The target is the small subunit of assimilatory nitrite reductase [NAD(P)H] from Planctomycetia, or possibly one domain of it. Its binding site consists mostly of strands and loops, with a mix of hydrophobic and polar side chains.

Target sequence: MTATVTRVQLCTLDDLPTGLGRAFEVGGRPIAVFLGREGQVFAVDGKCPHKSGPLADGMLIGEQVVCPLHAFRFDGTSGACDQESVCGIQAYATEVRDGTVFVTVPLS

The starting design is a 74-residue minibinder: NRELEEARRKFWELAKEIYVRFGSKNERAYRIIKDFLEEVSEAEEDGEVSDEEKIRNYKNKIEQLEELMKELEQ

A model of the two together, with the target as the first chain:
């Protein structure tokens, strides 16, 4: 019964233009959410570990979130960066139900 | 370096504009944007690439994206 995470309703699919991000704050946690060309939704940390770039202002190319400052690429499912010198980011589980987007985030 | 920052910003704005306007419906546009973003990301991480070379790379890509935009608007 005790959950270490919470499931939060964020928006509808209509709120997410394909390939672009939208910023949310969930319990003080900045989160960037993206809609892919094949209908998949990705949720990741809102701040790039390189100079705190705002990931929600970036683009989703394939399944990678691209930071707008220096174009570093992060896998939308794992959060891993393609560049060895850049730490990955947290990716969060998402669910789409009846056109509504939910994210599961850890309780802080 | 202001010139590098300006080149980065101009590239990003143009790439994003093409992607938003054309990328979901035009596979060639999508692929060009994808390839260019990958290339600039690699150059930004490579410690052997000077600021001057990064600027040249961005400006060359900006010119190509400007030409691509003209083609797509026809």
């Amino acid at each position: 019964m005790t959950a270490t995470v919470t499931r939060v309703q964020l928006c509808t699919l209509d709120d997410l233009p394909t390939g672009l991000g939208r910023a949310f704050e969930v319990g003080g946690r900045p989160i960037a959410v993206f809609l892919g060309r094949e209908g998949q939704v990705f949720a990741v940390d809102g701040k790039c570990p390189h100079k705190s770039g705002p990931l929600a202002d970036g683009m989703l190319i394939g399944e990678q979130v691209v930071c707008p400052l220096h174009a570093f690429r992060f896998d939308g499912t794992s959060g891993a960066c393609d560049q060895e010198s850049v730490c990955g980011i947290q990716a969060y589980a998402t669910e789409v139900r009846d056109g509504t987007v939910f994210v599961t985030v850890p309780l802080s | 370096n202001r010139e590098l920052e300006e080149a980065r910003r101009k590239f990003w704005e143009l790439a994003k504009e093409i992607y938003v306007r054309f990328g979901s419906k035009n596979e060639r546009a999508y692929r060009i944007i994808k390839d260019f973003l990958e290339e600039v990301s690699e150059a930004e991480e490579d410690g052997e690439v000077s600021d001057e070379e990064k600027i040249r790379n961005y400006k060359n890509k900006i010119e190509q994206l400007e030409e691509l935009m003209k083609e797509l608007e026809q």

Two binder helices meet the site. The first lays Trp12, Lys16 and Tyr19 against target Met59, while the second runs from target Arg37 past Ile61 to His70 and Gln83. All structures and binding outcomes here are computed, not measured. Each variant is compared with the best design so far, called the parent sequence.

Which is predicted to bind more strongly, the parent sequence or a variant with glutamine in place of Ser41 and proline in place of Glu45?

Result: The parent sequence. Its Ser41 hydrogen-bonds to the backbone of target Ala71, and its Glu45 rests against target Gln83. The variant cannot be placed reliably. Proline may disrupt the second helix, though either swap could be responsible.

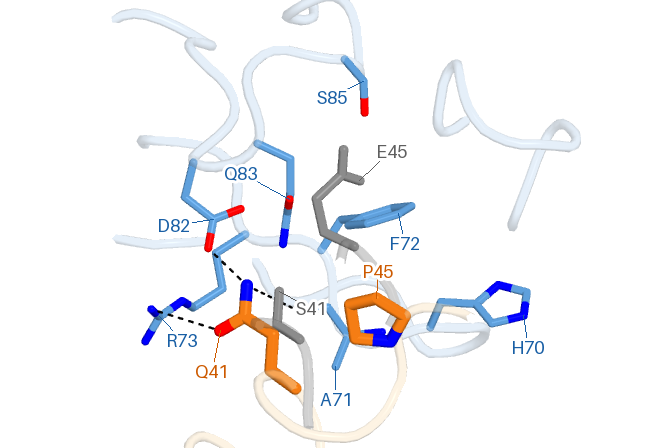
Glutamine in place of Ser41 and proline in place of Glu45 near target Ala71 and Gln83, with old side chains gray, new ones orange and target residues blue. In every panel, a dashed line is a polar contact in that particular model; the discussion ignores those that don't recur across predictions.

Does valine in place of Leu37 do anything to predicted binding?

Result: Not really, it's neutral. The smaller side chain keeps touching target Ile61 and trades target Met59 for Val66, so one hydrophobic contact may make up for another.

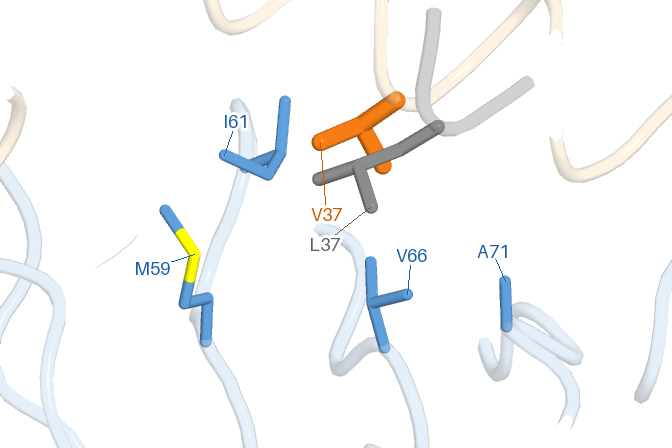
Valine in place of Leu37, beside target Met59, Ile61 and Val66.

With isoleucine in place of Tyr19, does modelled binding match, exceed or fall short of the parent sequence's?

Result: It matches. Isoleucine stays against target Met59 but gives up target Gly19, Ile61 and a hydrogen bond to the Leu60 backbone. Binder Arg8 also leaves target His70. The contacts don't explain why these losses are tolerated.

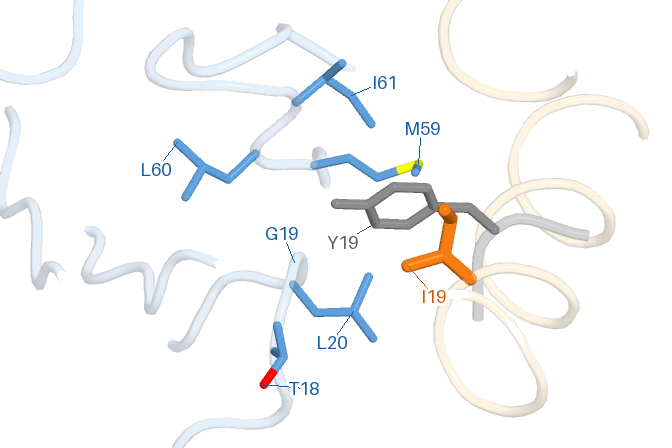
Isoleucine in place of Tyr19, near target Gly19, Met59, Leu60 and Ile61.

Which should bind more tightly, the parent sequence or a variant with aspartate in place of Glu27 and tyrosine in place of Arg28?

Result: Neither; they are predicted to be equivalent. Aspartate preserves the salt bridge to target Arg37, and binder position 28 has no lasting contact with the target either way.

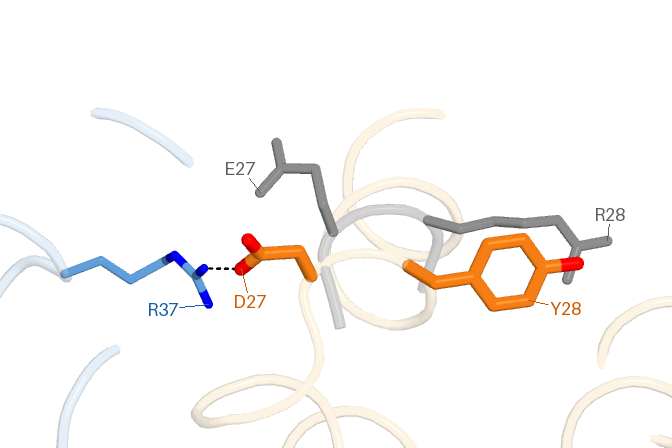
Aspartate in place of Glu27 and tyrosine in place of Arg28, with target Arg37.

Does aspartate in place of Glu27, together with aspartate in place of Val40, affect computed binding?

Result: Yes, it weakens it, and no dependable bound arrangement emerges. Asp27 was tolerated in the previous variant, so suspicion falls on Asp40. Valine there only grazes target Ala71, but a charge may upset the binder's own packing.

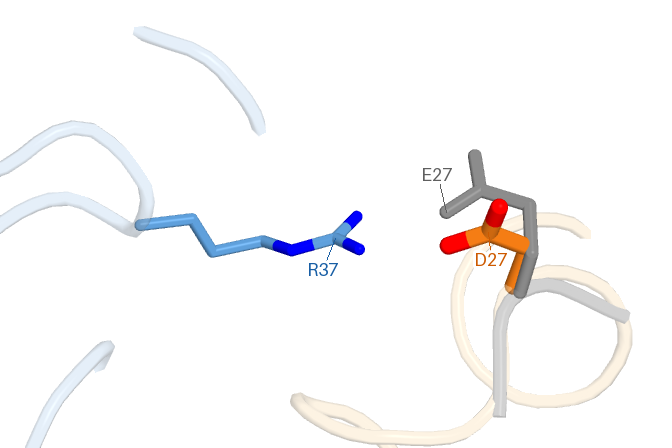
Aspartate in place of Glu27 near target Arg37, with the variant laid onto the earlier design's pose.

Does glutamine in place of Trp12 retain, raise or lower predicted binding?

Result: It retains it. Tryptophan spreads across target Gly58, Met59, Val66, Cys67 and Pro68, whereas glutamine reaches only Pro68. The contacts would suggest a penalty, a reminder that a broad footprint need not be essential.

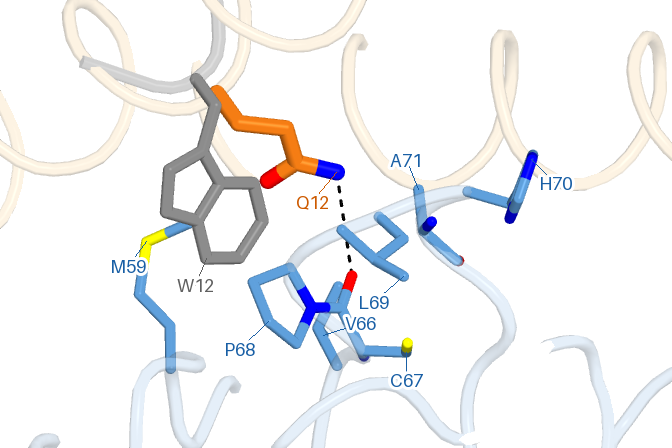
Glutamine in place of Trp12, near target Met59, Val66, Cys67 and Pro68.

Which has the stronger modelled binding, the parent sequence or a variant with leucine in place of Ser24?

Result: The variant. Serine in this binder loop hardly reaches target Arg37, while leucine settles against both Arg37 and Thr18, plausibly covering their nonpolar portions. Elsewhere, binder Ser41 gains contact with target Phe72 but loses its hydrogen bond to Ala71, and binder Glu45 now touches and hydrogen-bonds to target Ser85. Leu24 is the first swap carried forward.

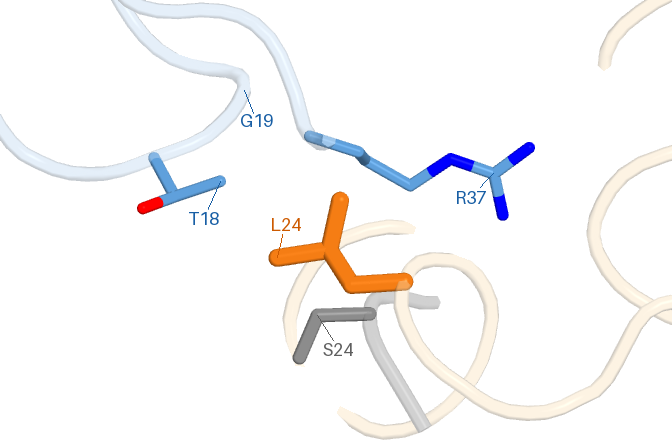
Leucine in place of Ser24, beside target Thr18, Gly19 and Arg37.

Do methionine in place of Val20 and aspartate in place of Leu37 change predicted binding?

Result: Yes, they weaken it greatly. In the parent sequence, Val20 touches target Leu20, and Leu37 sits among target Met59, Ile61 and Val66. The variant has no trustworthy placement. Burying a charge in that oily patch is probably costly, although methionine may contribute too.

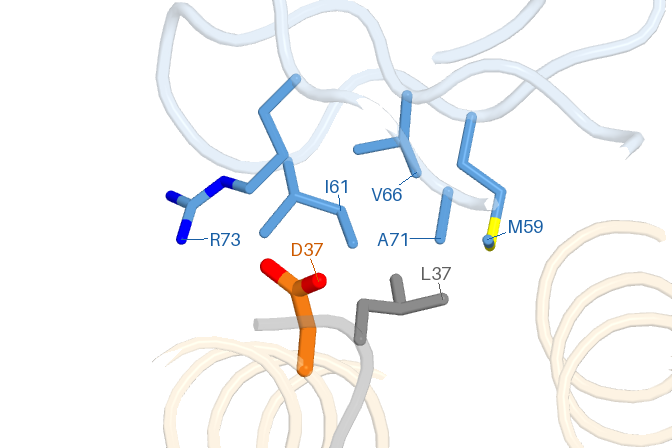
Aspartate in place of Leu37, with target Met59, Ile61 and Val66.

With arginine in place of Glu38 and glycine in place of Glu45, does computed binding match, exceed or fall short of the parent sequence's?

Result: It exceeds it. Arg38 lies against target Arg73, as glutamate did, despite the like charges. Gly45 loses the hydrogen bonds to target Ser85 and only skims that area. Binder Ser41 shifts its hydrogen bond from target Arg73 back to the Ala71 backbone, and its packing from Phe72 to Arg73. These contacts offer no clear explanation, and neither swap can be credited alone. Both join the parent sequence.

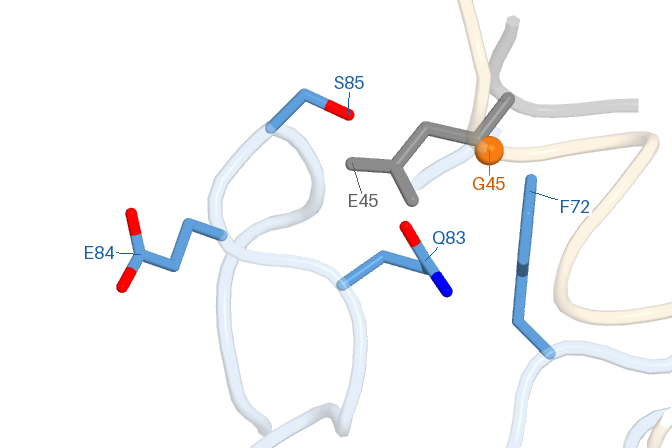
Glycine in place of Glu45, near target Phe72, Gln83 and Ser85.

Which is expected to bind more strongly, the parent sequence or a variant with glutamine in place of Lys16 and methionine in place of Leu37?

Result: The parent sequence, by a wide margin. Its Lys16 hydrogen-bonds to the backbone of target Asp57, and both original residues press against target Met59. Disturbing two neighbors of that methionine may be too much, but the variant's placement is uncertain and the swaps cannot be separated.

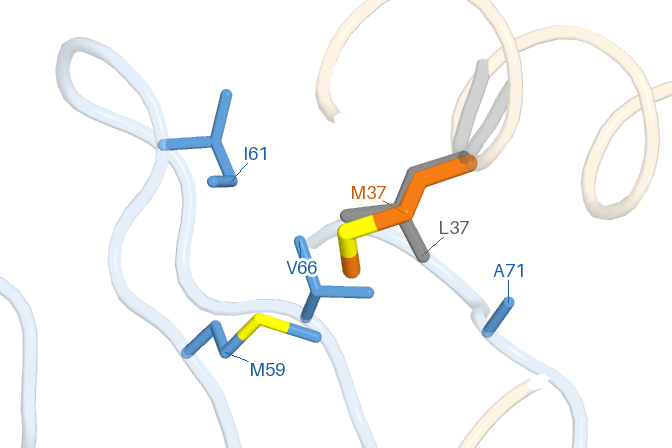
Methionine in place of Leu37 near target Met59 and Ile61, with the variant laid onto the earlier design's pose.

Does phenylalanine in place of Val20 make any difference to modelled binding?

Result: Yes, it weakens it sharply. Both side chains touch target Leu20, so no lost contact accounts for the drop. The aromatic ring may simply be too bulky for a space that suits valine.

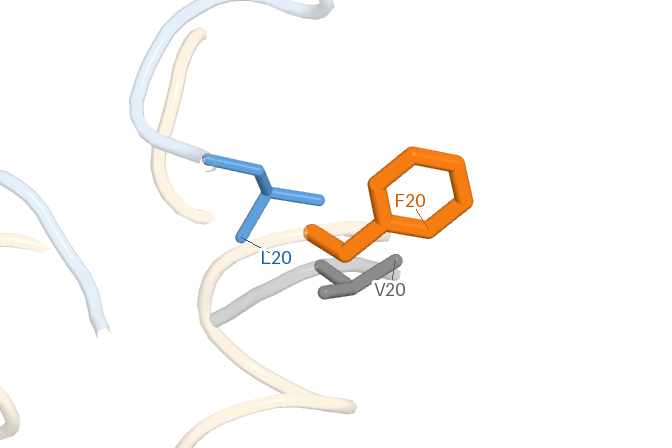
Phenylalanine in place of binder Val20, beside target Leu20.

Does serine in place of Ala15 retain, raise or lower predicted binding?

Result: It raises it. Serine adds a hydroxyl group to the first helix, yet like alanine it only brushes target Met59, leaving the gain unexplained. Ser15 is carried forward.

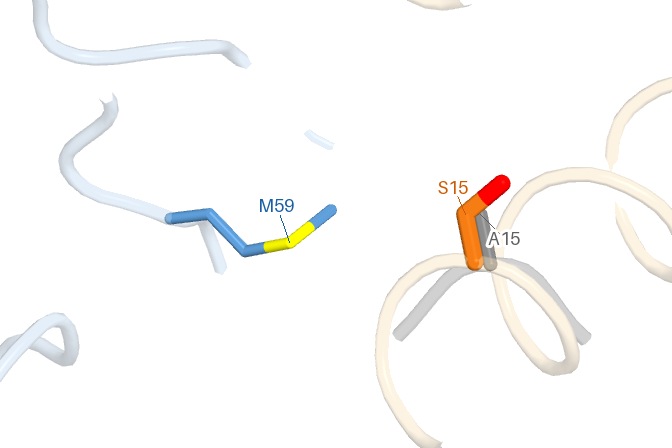
Serine in place of Ala15, near target Met59.

Which has the stronger computed binding, the parent sequence or a variant with aspartate in place of Ser41?

Result: The parent sequence, by far. Aspartate forms a salt bridge with target Arg73 and a hydrogen bond to Gln83, but serine's backbone hydrogen bond and packing at target Ala71 disappear. Binder Glu44 also loses target Phe72. A close fit by a small, neutral residue seems to matter more here than a new charge pair.

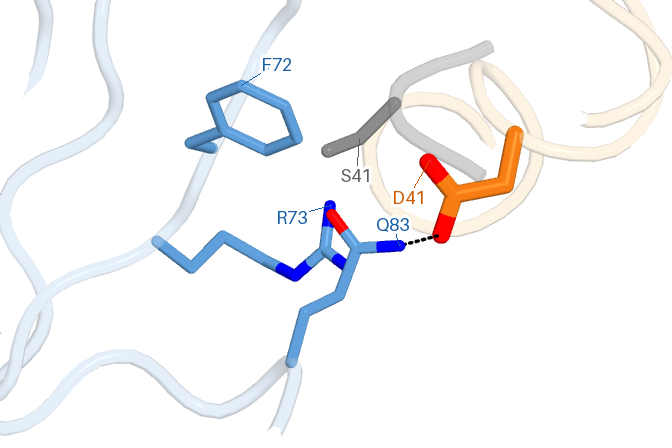
Aspartate in place of Ser41 near target Phe72, Arg73 and Gln83, with the old binder laid onto the new pose.

Do isoleucine in place of Tyr19 and leucine in place of Val20 alter predicted binding?

Result: Yes, they weaken it severely. Isoleucine again drops the hydrogen bond to target Leu60, while the new leucine still meets target Leu20. Among other shifts, binder Leu24 loses target Arg37 and binder Glu44 loses target Phe72. Ile19 alone was neutral in an earlier parent sequence, which points to extra bulk at binder position 20 or to the combination.

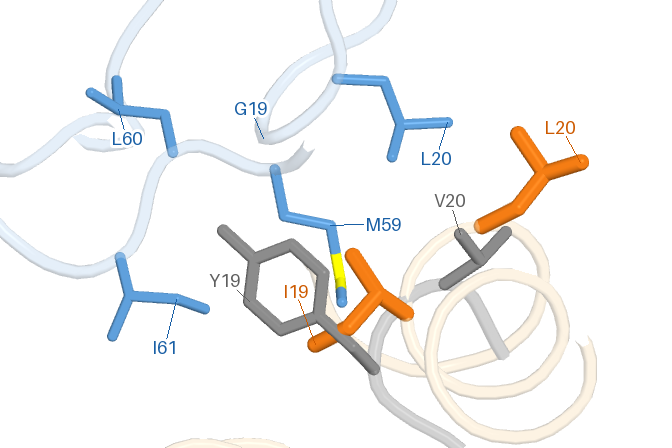
Isoleucine in place of Tyr19 and leucine in place of Val20, near target Leu20, Met59 and Leu60.

With alanine in place of Arg38, does modelled binding match, exceed or fall short of the parent sequence's?

Result: It matches. Alanine gives up most of the contact with target Arg73 but also removes a close pairing of positive charges, and the effects may cancel. The parent sequence keeps Arg38.

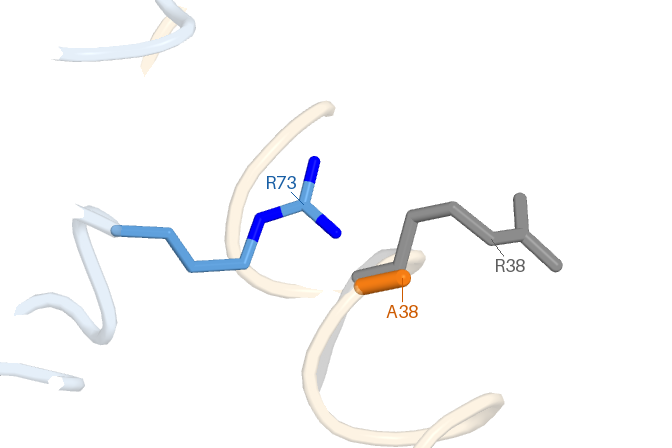
Alanine in place of Arg38, beside target Arg73.

Which is predicted to bind more strongly, the parent sequence or a variant with glycine in place of Ser15?

Result: The parent sequence, so serine stays. Glycine loses the faint contact with target Met59 and may loosen the helix, although helix stability alone would not explain why serine outranks alanine.

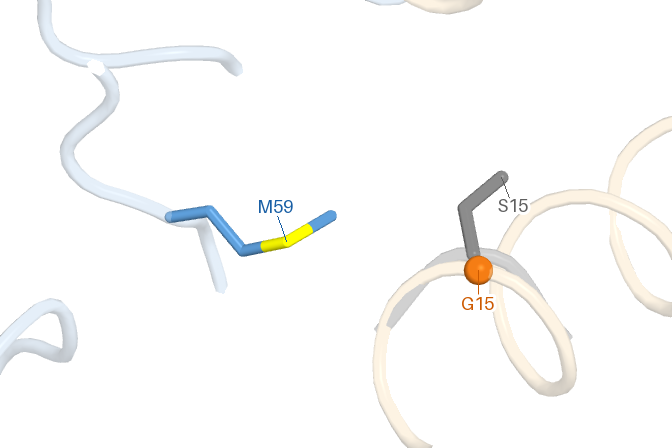
Glycine in place of Ser15, near target Met59.

The best design overall has serine in place of Ala15, leucine in place of Ser24, arginine in place of Glu38 and glycine in place of Glu45. It is predicted to bind far better than the start, with a confidently modelled interface.

Final sequence: NRELEEARRKFWELSKEIYVRFGLKNERAYRIIKDFLREVSEAEGDGEVSDEEKIRNYKNKIEQLEELMKELEQ

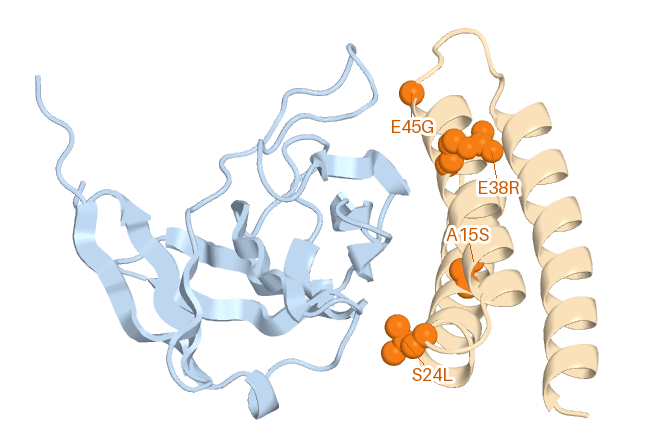
The final complex, with the target pale blue, the binder pale orange and side chains that differ from the start as orange spheres.

For this target, the predictions favor hydrophobic cover over its Met59 and Ile61, supplied by binder Trp12, Tyr19, Tyr30 and Leu37. There is some latitude, since glutamine at 12, isoleucine at 19 and valine at 37 are each tolerated alone. The predictions also favor a compact valine at binder position 20, leucine in the loop at 24, serine at 15, and a small, neutral serine at 41 that reaches the target backbone. Either acidic residue at 27 pairs with target Arg37. Arg38 and Gly45 help as a pair, though alanine serves about as well at 38.

The binder changes to avoid are bulk at 20, aspartate at 41 and glycine at 15. Evidence from paired swaps also argues, less directly, against aspartate at 37 or 40, glutamine at 41 with proline at 45, and glutamine at 16 with methionine at 37.